The acyl carrier protein from Acidimicrobiales poses a problem of mixed chemistry: its helices carry hydrophobic side chains interspersed with acidic ones. A binder has to cover the greasy parts without stranding carboxylates away from water or a polar partner.

Target sequence: MTTPTATRQDIVDTVYEACVEILQADRSTLSETTAFAADLEADSLALVEIVMVLEERFDLRIPEEDLDGVDTIGAAADLVSERLAAAA

The starting binder is an antibody Fv: VH: QVQLVQSGPEVKKPGASVKVSCKASGYFSRFYYISWVRQAPGQGLEWLGWIDPYDGGTNYAQKFQGRVTMTTDTSTSTASMELRSLRSDDTAVYYCARGAALRSRSGYSRYINIFHPWGQGTLVTVSS VL: DIQMTQSPVSLSASVGDRVTITCRASQSISDKLNWYQQKPGRAPKLLIYYASRLLTGGPSRFSGRGSETEFSLTISSLQPEDFATYYCQQSESLPVTFGQGTKLEIK

Structure prediction before any mutation:
Amino acid sequence: MTTPTATRQDIVDTVYEACVEILQADRSTLSETTAFAADLEADSLALVEIVMVLEERFDLRIPEEDLDGVDTIGAAADLVSERLAAAA
Amino acid sequence: QVQLVQSGPEVKKPGASVKVSCKASGYFSRFYYISWVRQAPGQGLEWLGWIDPYDGGTNYAQKFQGRVTMTTDTSTSTASMELRSLRSDDTAVYYCARGAALRSRSGYSRYINIFHPWGQGTLVTVSS
Amino acid sequence: DIQMTQSPVSLSASVGDRVTITCRASQSISDKLNWYQQKPGRAPKLLIYYASRLLTGGPSRFSGRGSETEFSLTISSLQPEDFATYYCQQSESLPVTFGQGTKLEIK
Repeated sequence: MTTPTATRQDIVDTVYEACVEILQADRSTLSETTAFAADLEADSLALVEIVMVLEERFDLRIPEEDLDGVDTIGAAADLVSERLAAAA
Repeated sequence: QVQLVQSGPEVKKPGASVKVSCKASGYFSRFYYISWVRQAPGQGLEWLGWIDPYDGGTNYAQKFQGRVTMTTDTSTSTASMELRSLRSDDTAVYYCARGAALRSRSGYSRYINIFHPWGQGTLVTVSS
Repeated sequence: DIQMTQSPVSLSASVGDRVTITCRASQSISDKLNWYQQKPGRAPKLLIYYASRLLTGGPSRFSGRGSETEFSLTISSLQPEDFATYYCQQSESLPVTFGQGTKLEIK
């Protein structure tokens, strides 16, 4: 018996929503290349909060050391996609 | 980033009450509480308590039990703290701050009791 | 309640100096100690969380160390904007408690 898995676009959309909620980002300006720190002025605690949205939504645990190099919305979506594929 | 903007300064007489408000620029996060911390002139920082904006749950420091009430209004993204039966030693700057807990619904926590960001502060002066 | 004791209470130093401020907890708090900087007339600002984690965008000249009951904040080369009061604060248990502060003044 298989459970439906989130598409990568579902994951990207969740990251967009988290950025709007947590960082008050303008949804119309977001793309996968948007950088959390450089473009959205996110600090390290804001990034942890975004990651916790993703963990809760997709039932994951993401160690903080795995966030090294996760600088953009697309990179965050890639990380979550990779973790979901490994758990399947 | 979320910003916290507090109501203006207050001057009160002993025995009165004061209500300080704290408006968030966005939604209240389910991963954070709103805490209240005060600082008497020339003194250090003293925690009064926190409120969970999602369910209204509160935790007050024992020193303020019975005198403080914290509330939130999610439709306006505003937290409020009311301190009753004011005394002259309640004269202080009162801060709201986000950061009681980063905790998922499954109870997984990363960081708790970290205050970031802070409101600009509200001076409450109690004098006769 | 967990009591937090900072030393020194005040410190005079020159631009370019290396300074260290210490914070002692009355019982173990693991690594759950935070440092705040406060300038006159302003709200405290989070600098370091959980002993050693510098908030993103903070100056790299600030570092934190310690665990259990003894912690320190080090500024490797003082800048003019670093003259402020510094508070430690424990995250282990309620009620939340702060150190009494260390005022860092220009010499």

Numbering runs sequentially along each chain shown, without an antibody numbering scheme. Every structure here is computed, and every gain, loss or tie is likewise an estimate rather than a measurement. Each round makes one substitution in the reference, the best design so far.

## Round 1: light Tyr49

Changing light tyrosine 49 to phenylalanine, in the framework beside CDR-L2, ranks higher and becomes the reference. Tyrosine hydrogen-bonds to target Ser44 and touches Leu45; phenylalanine gives up that bond and lies against Ser44, Leu45 and Val48. The pose shifts: heavy Ser29 gains a hydrogen bond to the target's Glu21 backbone, while heavy Arg30 loses its salt bridge to target Glu56. A plain ring probably suits this largely nonpolar patch.

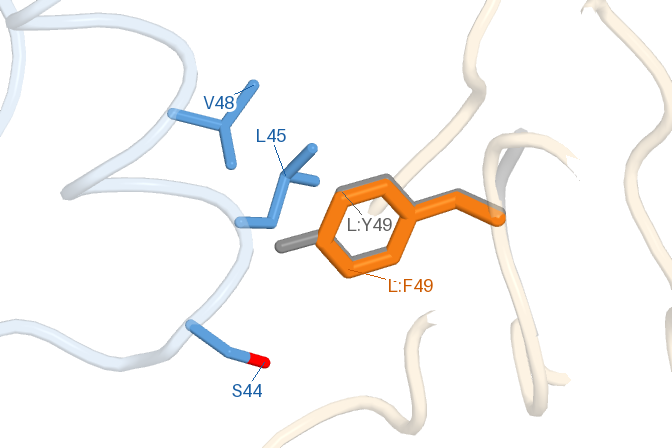
Light tyrosine 49 (gray, overlaid on the new pose) to phenylalanine (orange), with target Ser44, Leu45 and Val48 in blue. Here and below, any dashes link polar atoms that lie close in one sampled model; only those that persist from model to model count as bonds in the text.

## Round 2: light Phe49

With light phenylalanine 49 to glutamine, the design is far less likely to bind, by the model. No reliable pose emerges. A flexible amide is presumably a poor replacement for a ring against target Leu45 and Val48.

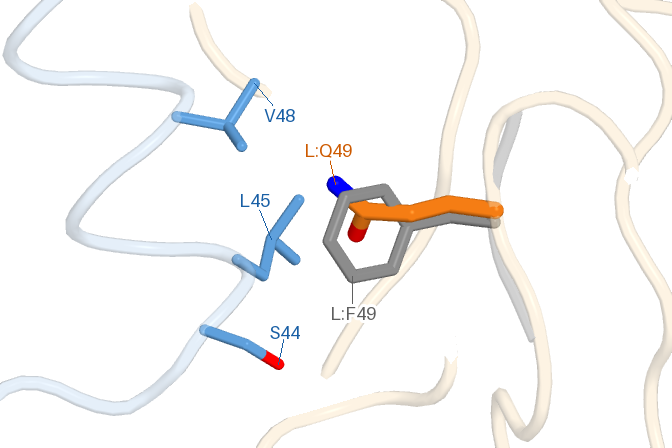
Light phenylalanine 49 to glutamine, overlaid on the earlier pose with target Ser44, Leu45 and Val48.

## Round 3: heavy Ser29

Heavy serine 29 to tyrosine, in CDR-H1, ranks far lower. Serine hydrogen-bonds to both the backbone and side chain of target Glu21. The variant cannot be placed with confidence, so crowding by the large ring is only a guess.

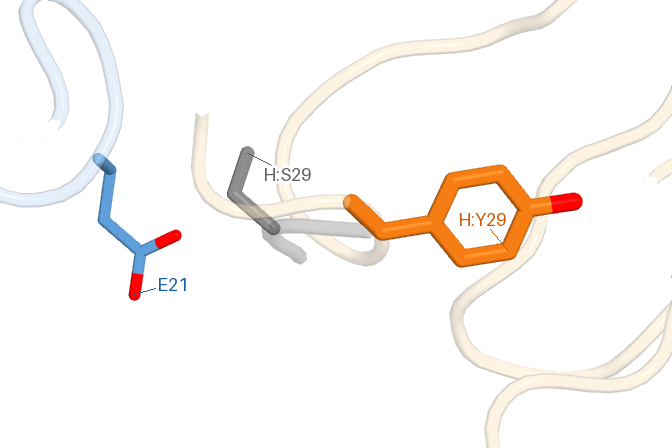
Heavy serine 29 to tyrosine, overlaid on the earlier pose with target Glu21.

## Round 4: heavy Phe31

Heavy phenylalanine 31 to arginine, also in CDR-H1, is expected to give a weaker binder. Arginine touches the same target residues, Glu21, Ile22 and Val53, but forms no salt bridge, and heavy Tyr27 loses its hydrogen bond to the target's Val20 backbone. The charge may sit poorly against isoleucine and valine.

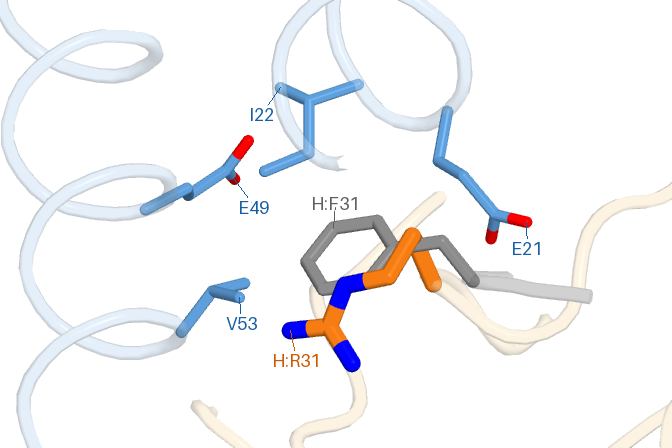
Heavy phenylalanine 31 to arginine, with target Glu21, Ile22, Glu49 and Val53.

## Round 5: heavy Arg105

The ranking hardly moves for heavy arginine 105 to tyrosine, and the reference stays. Either side chain at this CDR-H3 position rests against target Arg57, so removing the positive charge brings no evident benefit.

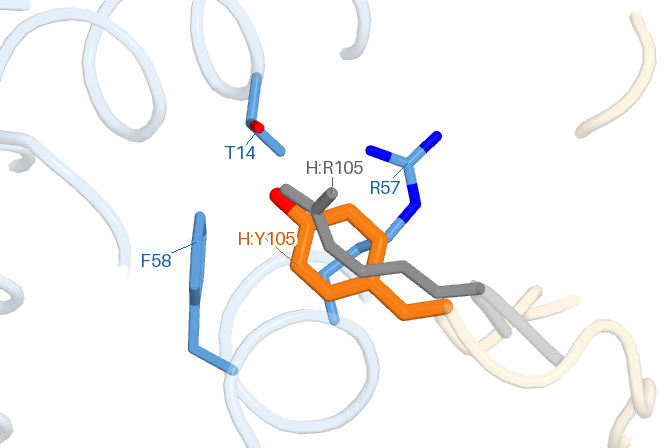
Heavy arginine 105 to tyrosine, with target Thr14, Arg57 and Phe58.

## Round 6: heavy Ile112

Heavy isoleucine 112 to threonine, in CDR-H3, makes the design more likely to bind, by the model, and is carried forward. Threonine keeps isoleucine's branched shape in a smaller, more polar form. Both touch target Met52, so the contacts do not explain the gain.

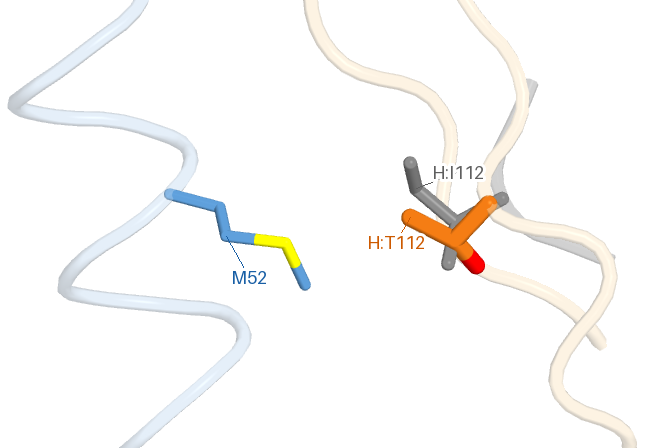
Heavy isoleucine 112 to threonine, with target Met52.

## Round 7: heavy Ser29

Heavy serine 29 to asparagine ranks about level with the reference and is not kept. Asparagine loses the hydrogen bond to the side chain of target Glu21, yet still touches that residue and bonds to its backbone. The backbone bond may be the one that matters.

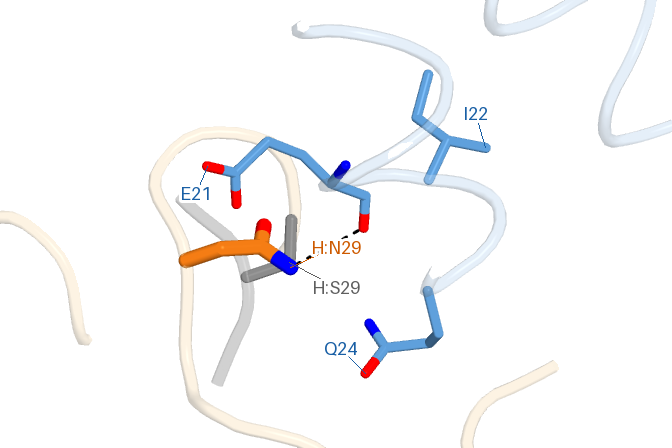
Heavy serine 29 to asparagine, with target Glu21, Ile22 and Gln24.

## Round 8: light Phe49

Reverting light phenylalanine 49 to tyrosine, now alongside heavy Thr112, ranks lower. The hydrogen bond to target Ser44 returns and contact with Val48 goes. As the pose shifts, heavy Arg30 regains target Glu56, but heavy Ser29 lets go of target Glu21. One hydroxyl seems able to reposition the whole Fv.

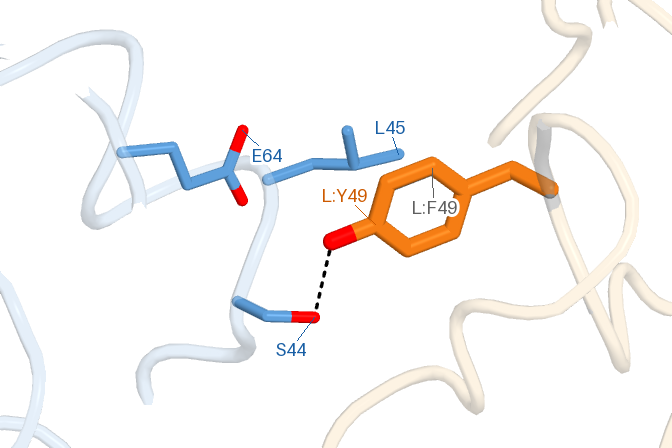
Light phenylalanine 49, overlaid on the new pose, to tyrosine, with target Ser44, Leu45 and Glu64.

## Round 9: heavy Phe31

After heavy phenylalanine 31 to leucine, the design is about as likely to bind, by the model, and the reference holds. The ring spans target Glu17, Ala18, Glu21, Ile22 and Val53, whereas leucine reaches only Glu21 and Ile22. Heavy Tyr32 picks up target Ile22 and Glu49, perhaps compensating, while heavy Arg98 loses its salt bridge to the latter. Aromaticity appears optional here.

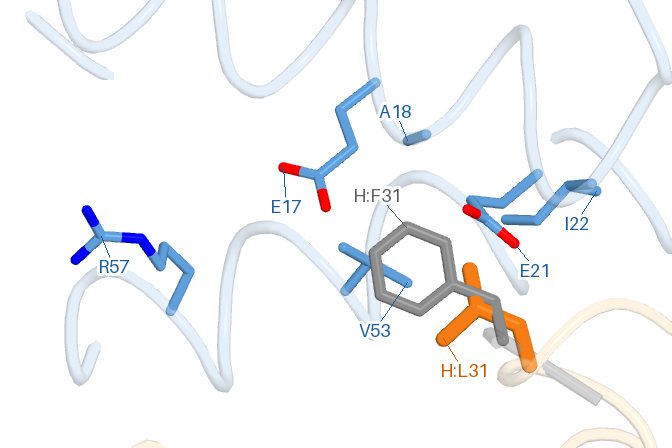
Heavy phenylalanine 31 to leucine, with target residues including Glu17, Glu21, Ile22 and Val53.

## Round 10: light Leu54

Light leucine 54 to serine, in CDR-L2, is expected to be a much weaker binder. Its backbone hydrogen bond to target Ser44 survives, and heavy Phe31 slips off target Glu17, which hardly explains so large a drop. Possibly the leucine side chain supports its own loop.

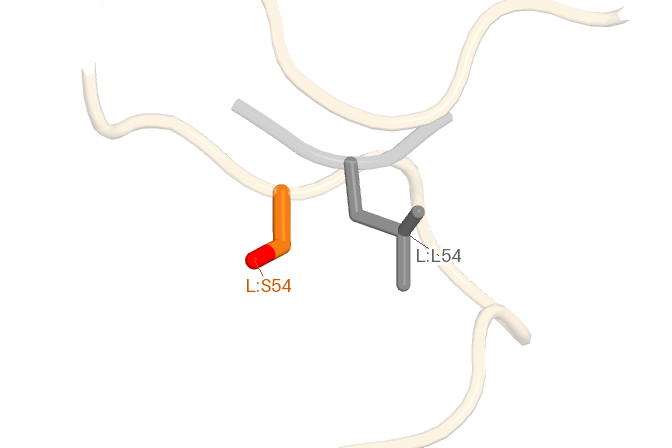
Light leucine 54 to serine, with no target residue close enough to draw.

## Round 11: heavy Ser29

A far lower ranking follows heavy serine 29 to alanine. Without the hydroxyl, this position makes no lasting contact with the target. The pose moves, and heavy Arg30 switches its salt bridge from target Glu17 to Glu21. Small size alone is evidently insufficient.

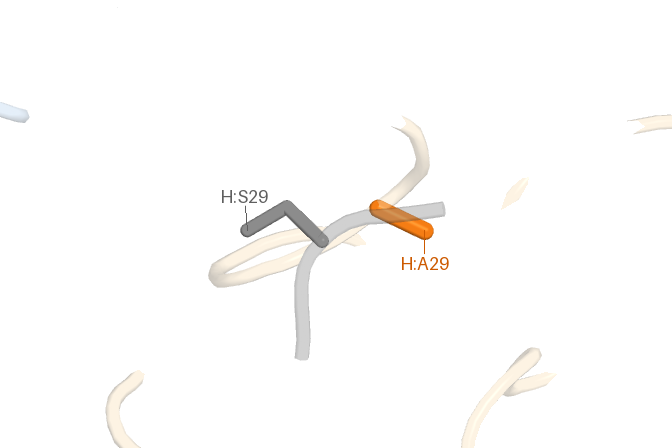
Heavy serine 29, overlaid on the new pose, to alanine, with no target residue close enough to draw.

## Round 12: heavy Ser29

Heavy serine 29 to isoleucine leaves the design much less likely to bind, by the model. Isoleucine also fails to hold target Glu21, the pose shifts, and heavy Arg30 and Phe31 lose target Glu17. Since asparagine is tolerated and tyrosine is not, the position seems to need a compact hydrogen-bonding side chain.

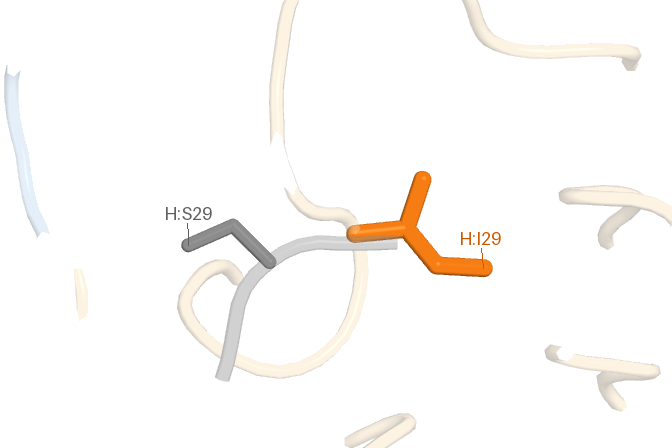
Heavy serine 29, overlaid on the new pose, to isoleucine, with no target residue close enough to draw.

## Round 13: light Leu55

Light leucine 55 to glycine, in CDR-L2, ranks about the same and is set aside. Leucine lies against target Asp43 and Leu45; glycine only grazes Ser44. Light Thr56 trades hydrogen bonding with target Ser44 for a bond to Asp43, and light Arg53 reaches target Val48. These adjustments may offset the missing side chain.

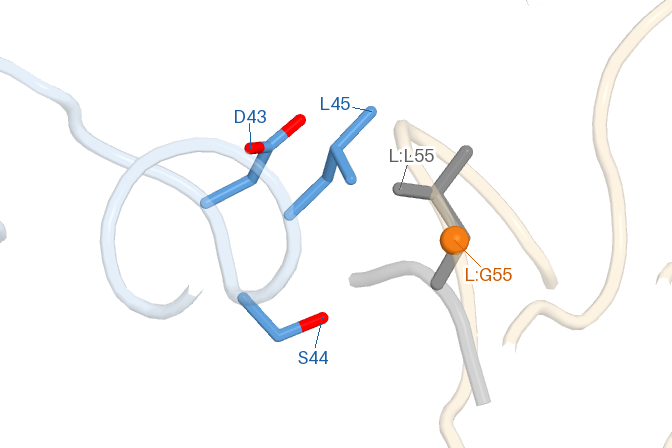
Light leucine 55 to glycine, with target Asp43, Ser44 and Leu45.

## Round 14: heavy Phe31

The model expects a weaker binder from heavy phenylalanine 31 to histidine. The polar ring leaves the patch around target Ile22 and Val53 to hydrogen-bond with Glu49. In the shifted pose, heavy Ser29 also abandons target Glu21 for Glu49. Together with arginine and leucine, this suggests that position 31 prefers a nonpolar side chain.

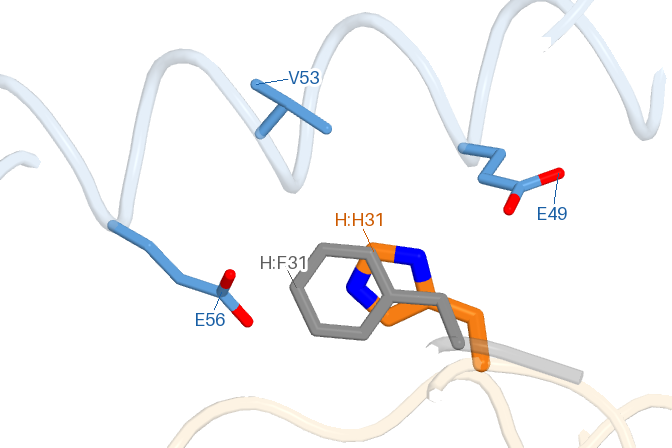
Heavy phenylalanine 31, overlaid on the new pose, to histidine, with target Glu49, Val53 and Glu56.

## Round 15: light Leu54

Light leucine 54 to valine ties with the reference, which is retained. The backbone hydrogen bond to target Ser44 persists, as it does with serine. Valine and leucine share a hydrophobic character that serine lacks, which fits a structural role within the binder.

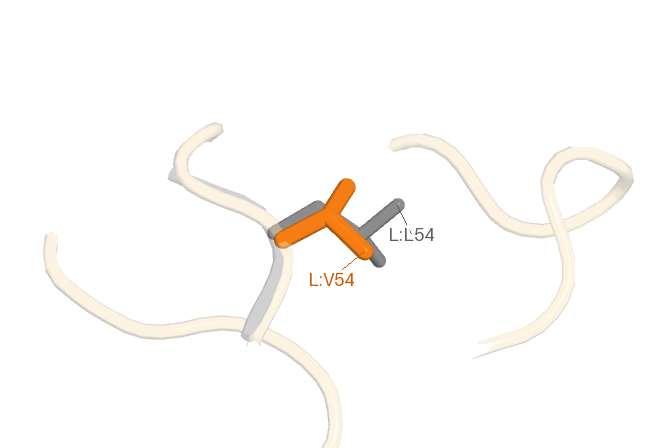
Light leucine 54 to valine, with no target residue close enough to draw.

## Round 16: heavy Arg103

With heavy arginine 103 to threonine, in CDR-H3, the expected binding is essentially unchanged, and so is the reference. Both residues merely brush target Glu56 and Arg57, so length and charge probably count for little at this edge.

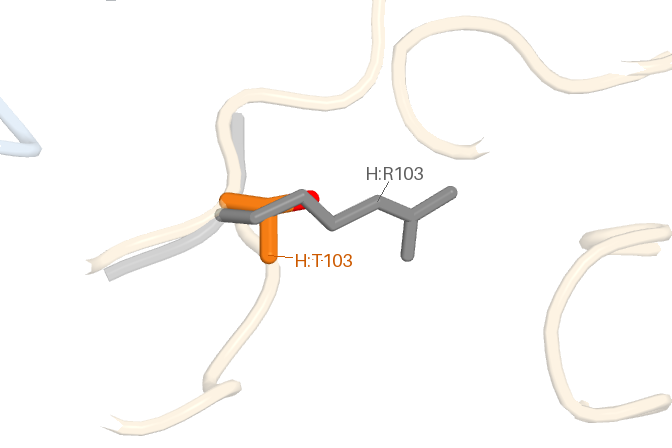
Heavy arginine 103 to threonine, with no target residue close enough to draw.

## Round 17: light Phe49

Light phenylalanine 49 to valine ranks far lower. Valine keeps target Leu45 but no longer reaches Ser44 or Val48. The pose shifts, breaking the hydrogen bond from the light Leu54 backbone to target Ser44 and the salt bridge from heavy Arg98 to target Glu49. The patch apparently needs the ring's reach as well as its hydrophobicity.

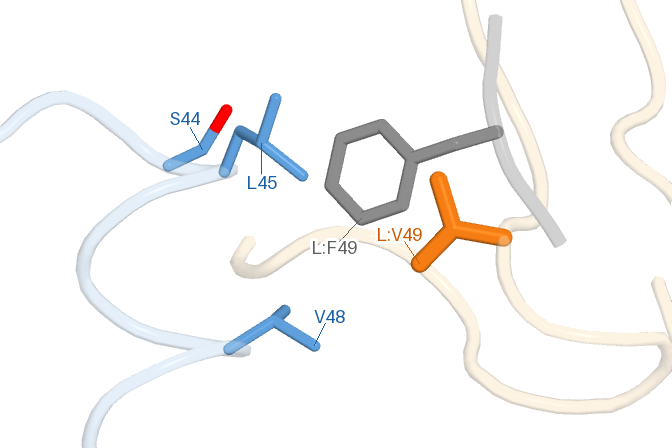
Light phenylalanine 49 to valine, with target Ser44, Leu45 and Val48.

## Round 18: heavy Ala100

Heavy alanine 100 to phenylalanine, in CDR-H3, is expected to be a stronger binder and becomes the reference. Alanine touches only target Glu49, while the ring extends to Ile22 and Met52 as well. Heavy Tyr32 gains contact with target Ile22 and a hydrogen bond to Glu49. The added nonpolar coverage plausibly outweighs the losses: heavy Arg98's salt bridge to target Glu49, and heavy Phe31's contact with target Glu17 and Ala18.

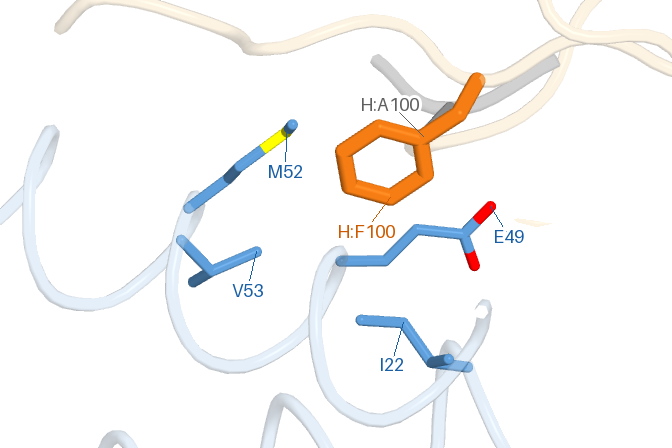
Heavy alanine 100 to phenylalanine, with target Ile22, Glu49, Met52 and Val53.

## What the target wants

The best design combines light Phe49, heavy Thr112 and heavy Phe100. It ranks far higher than the start, with a confidently predicted interface.

Final sequence: VH: QVQLVQSGPEVKKPGASVKVSCKASGYFSRFYYISWVRQAPGQGLEWLGWIDPYDGGTNYAQKFQGRVTMTTDTSTSTASMELRSLRSDDTAVYYCARGFALRSRSGYSRYTNIFHPWGQGTLVTVSS VL: DIQMTQSPVSLSASVGDRVTITCRASQSISDKLNWYQQKPGRAPKLLIFYASRLLTGGPSRFSGRGSETEFSLTISSLQPEDFATYYCQQSESLPVTFGQGTKLEIK

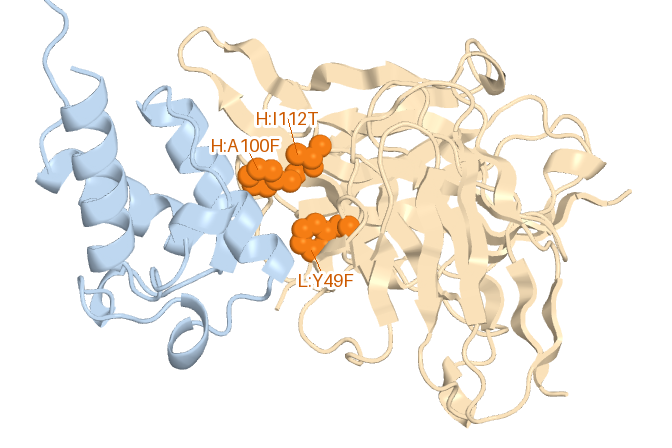
The final complex, with the target in pale blue, the binder in pale orange and the substituted side chains as orange spheres.

The predictions favor nonpolar cover for the target's hydrophobic helix surfaces: phenylalanine at light 49 over target Leu45 and Val48, phenylalanine at heavy 100 across target Ile22 and Met52, and phenylalanine or leucine at heavy 31 beside target Ile22. Threonine is preferred to isoleucine at heavy 112, for unclear reasons.

They also favor serine or asparagine at heavy 29, bonding to the target's Glu21 backbone, and a hydrophobic residue at light 54. Other polar contacts complete the modelled interface, though their side chains go untested: heavy Arg30 with target Glu17, heavy Tyr32 with target Glu49, light Arg53 with target Glu64, and light Thr56 with target Ser44. Heavy 103, heavy 105 and light 55 tolerate the substitutions tried.

By the model, the things to avoid are a hydroxyl, an amide or a short side chain at light 49, bulky or nonpolar residues at heavy 29, serine at light 54, and arginine or histidine at heavy 31, however inviting the target's nearby acids look.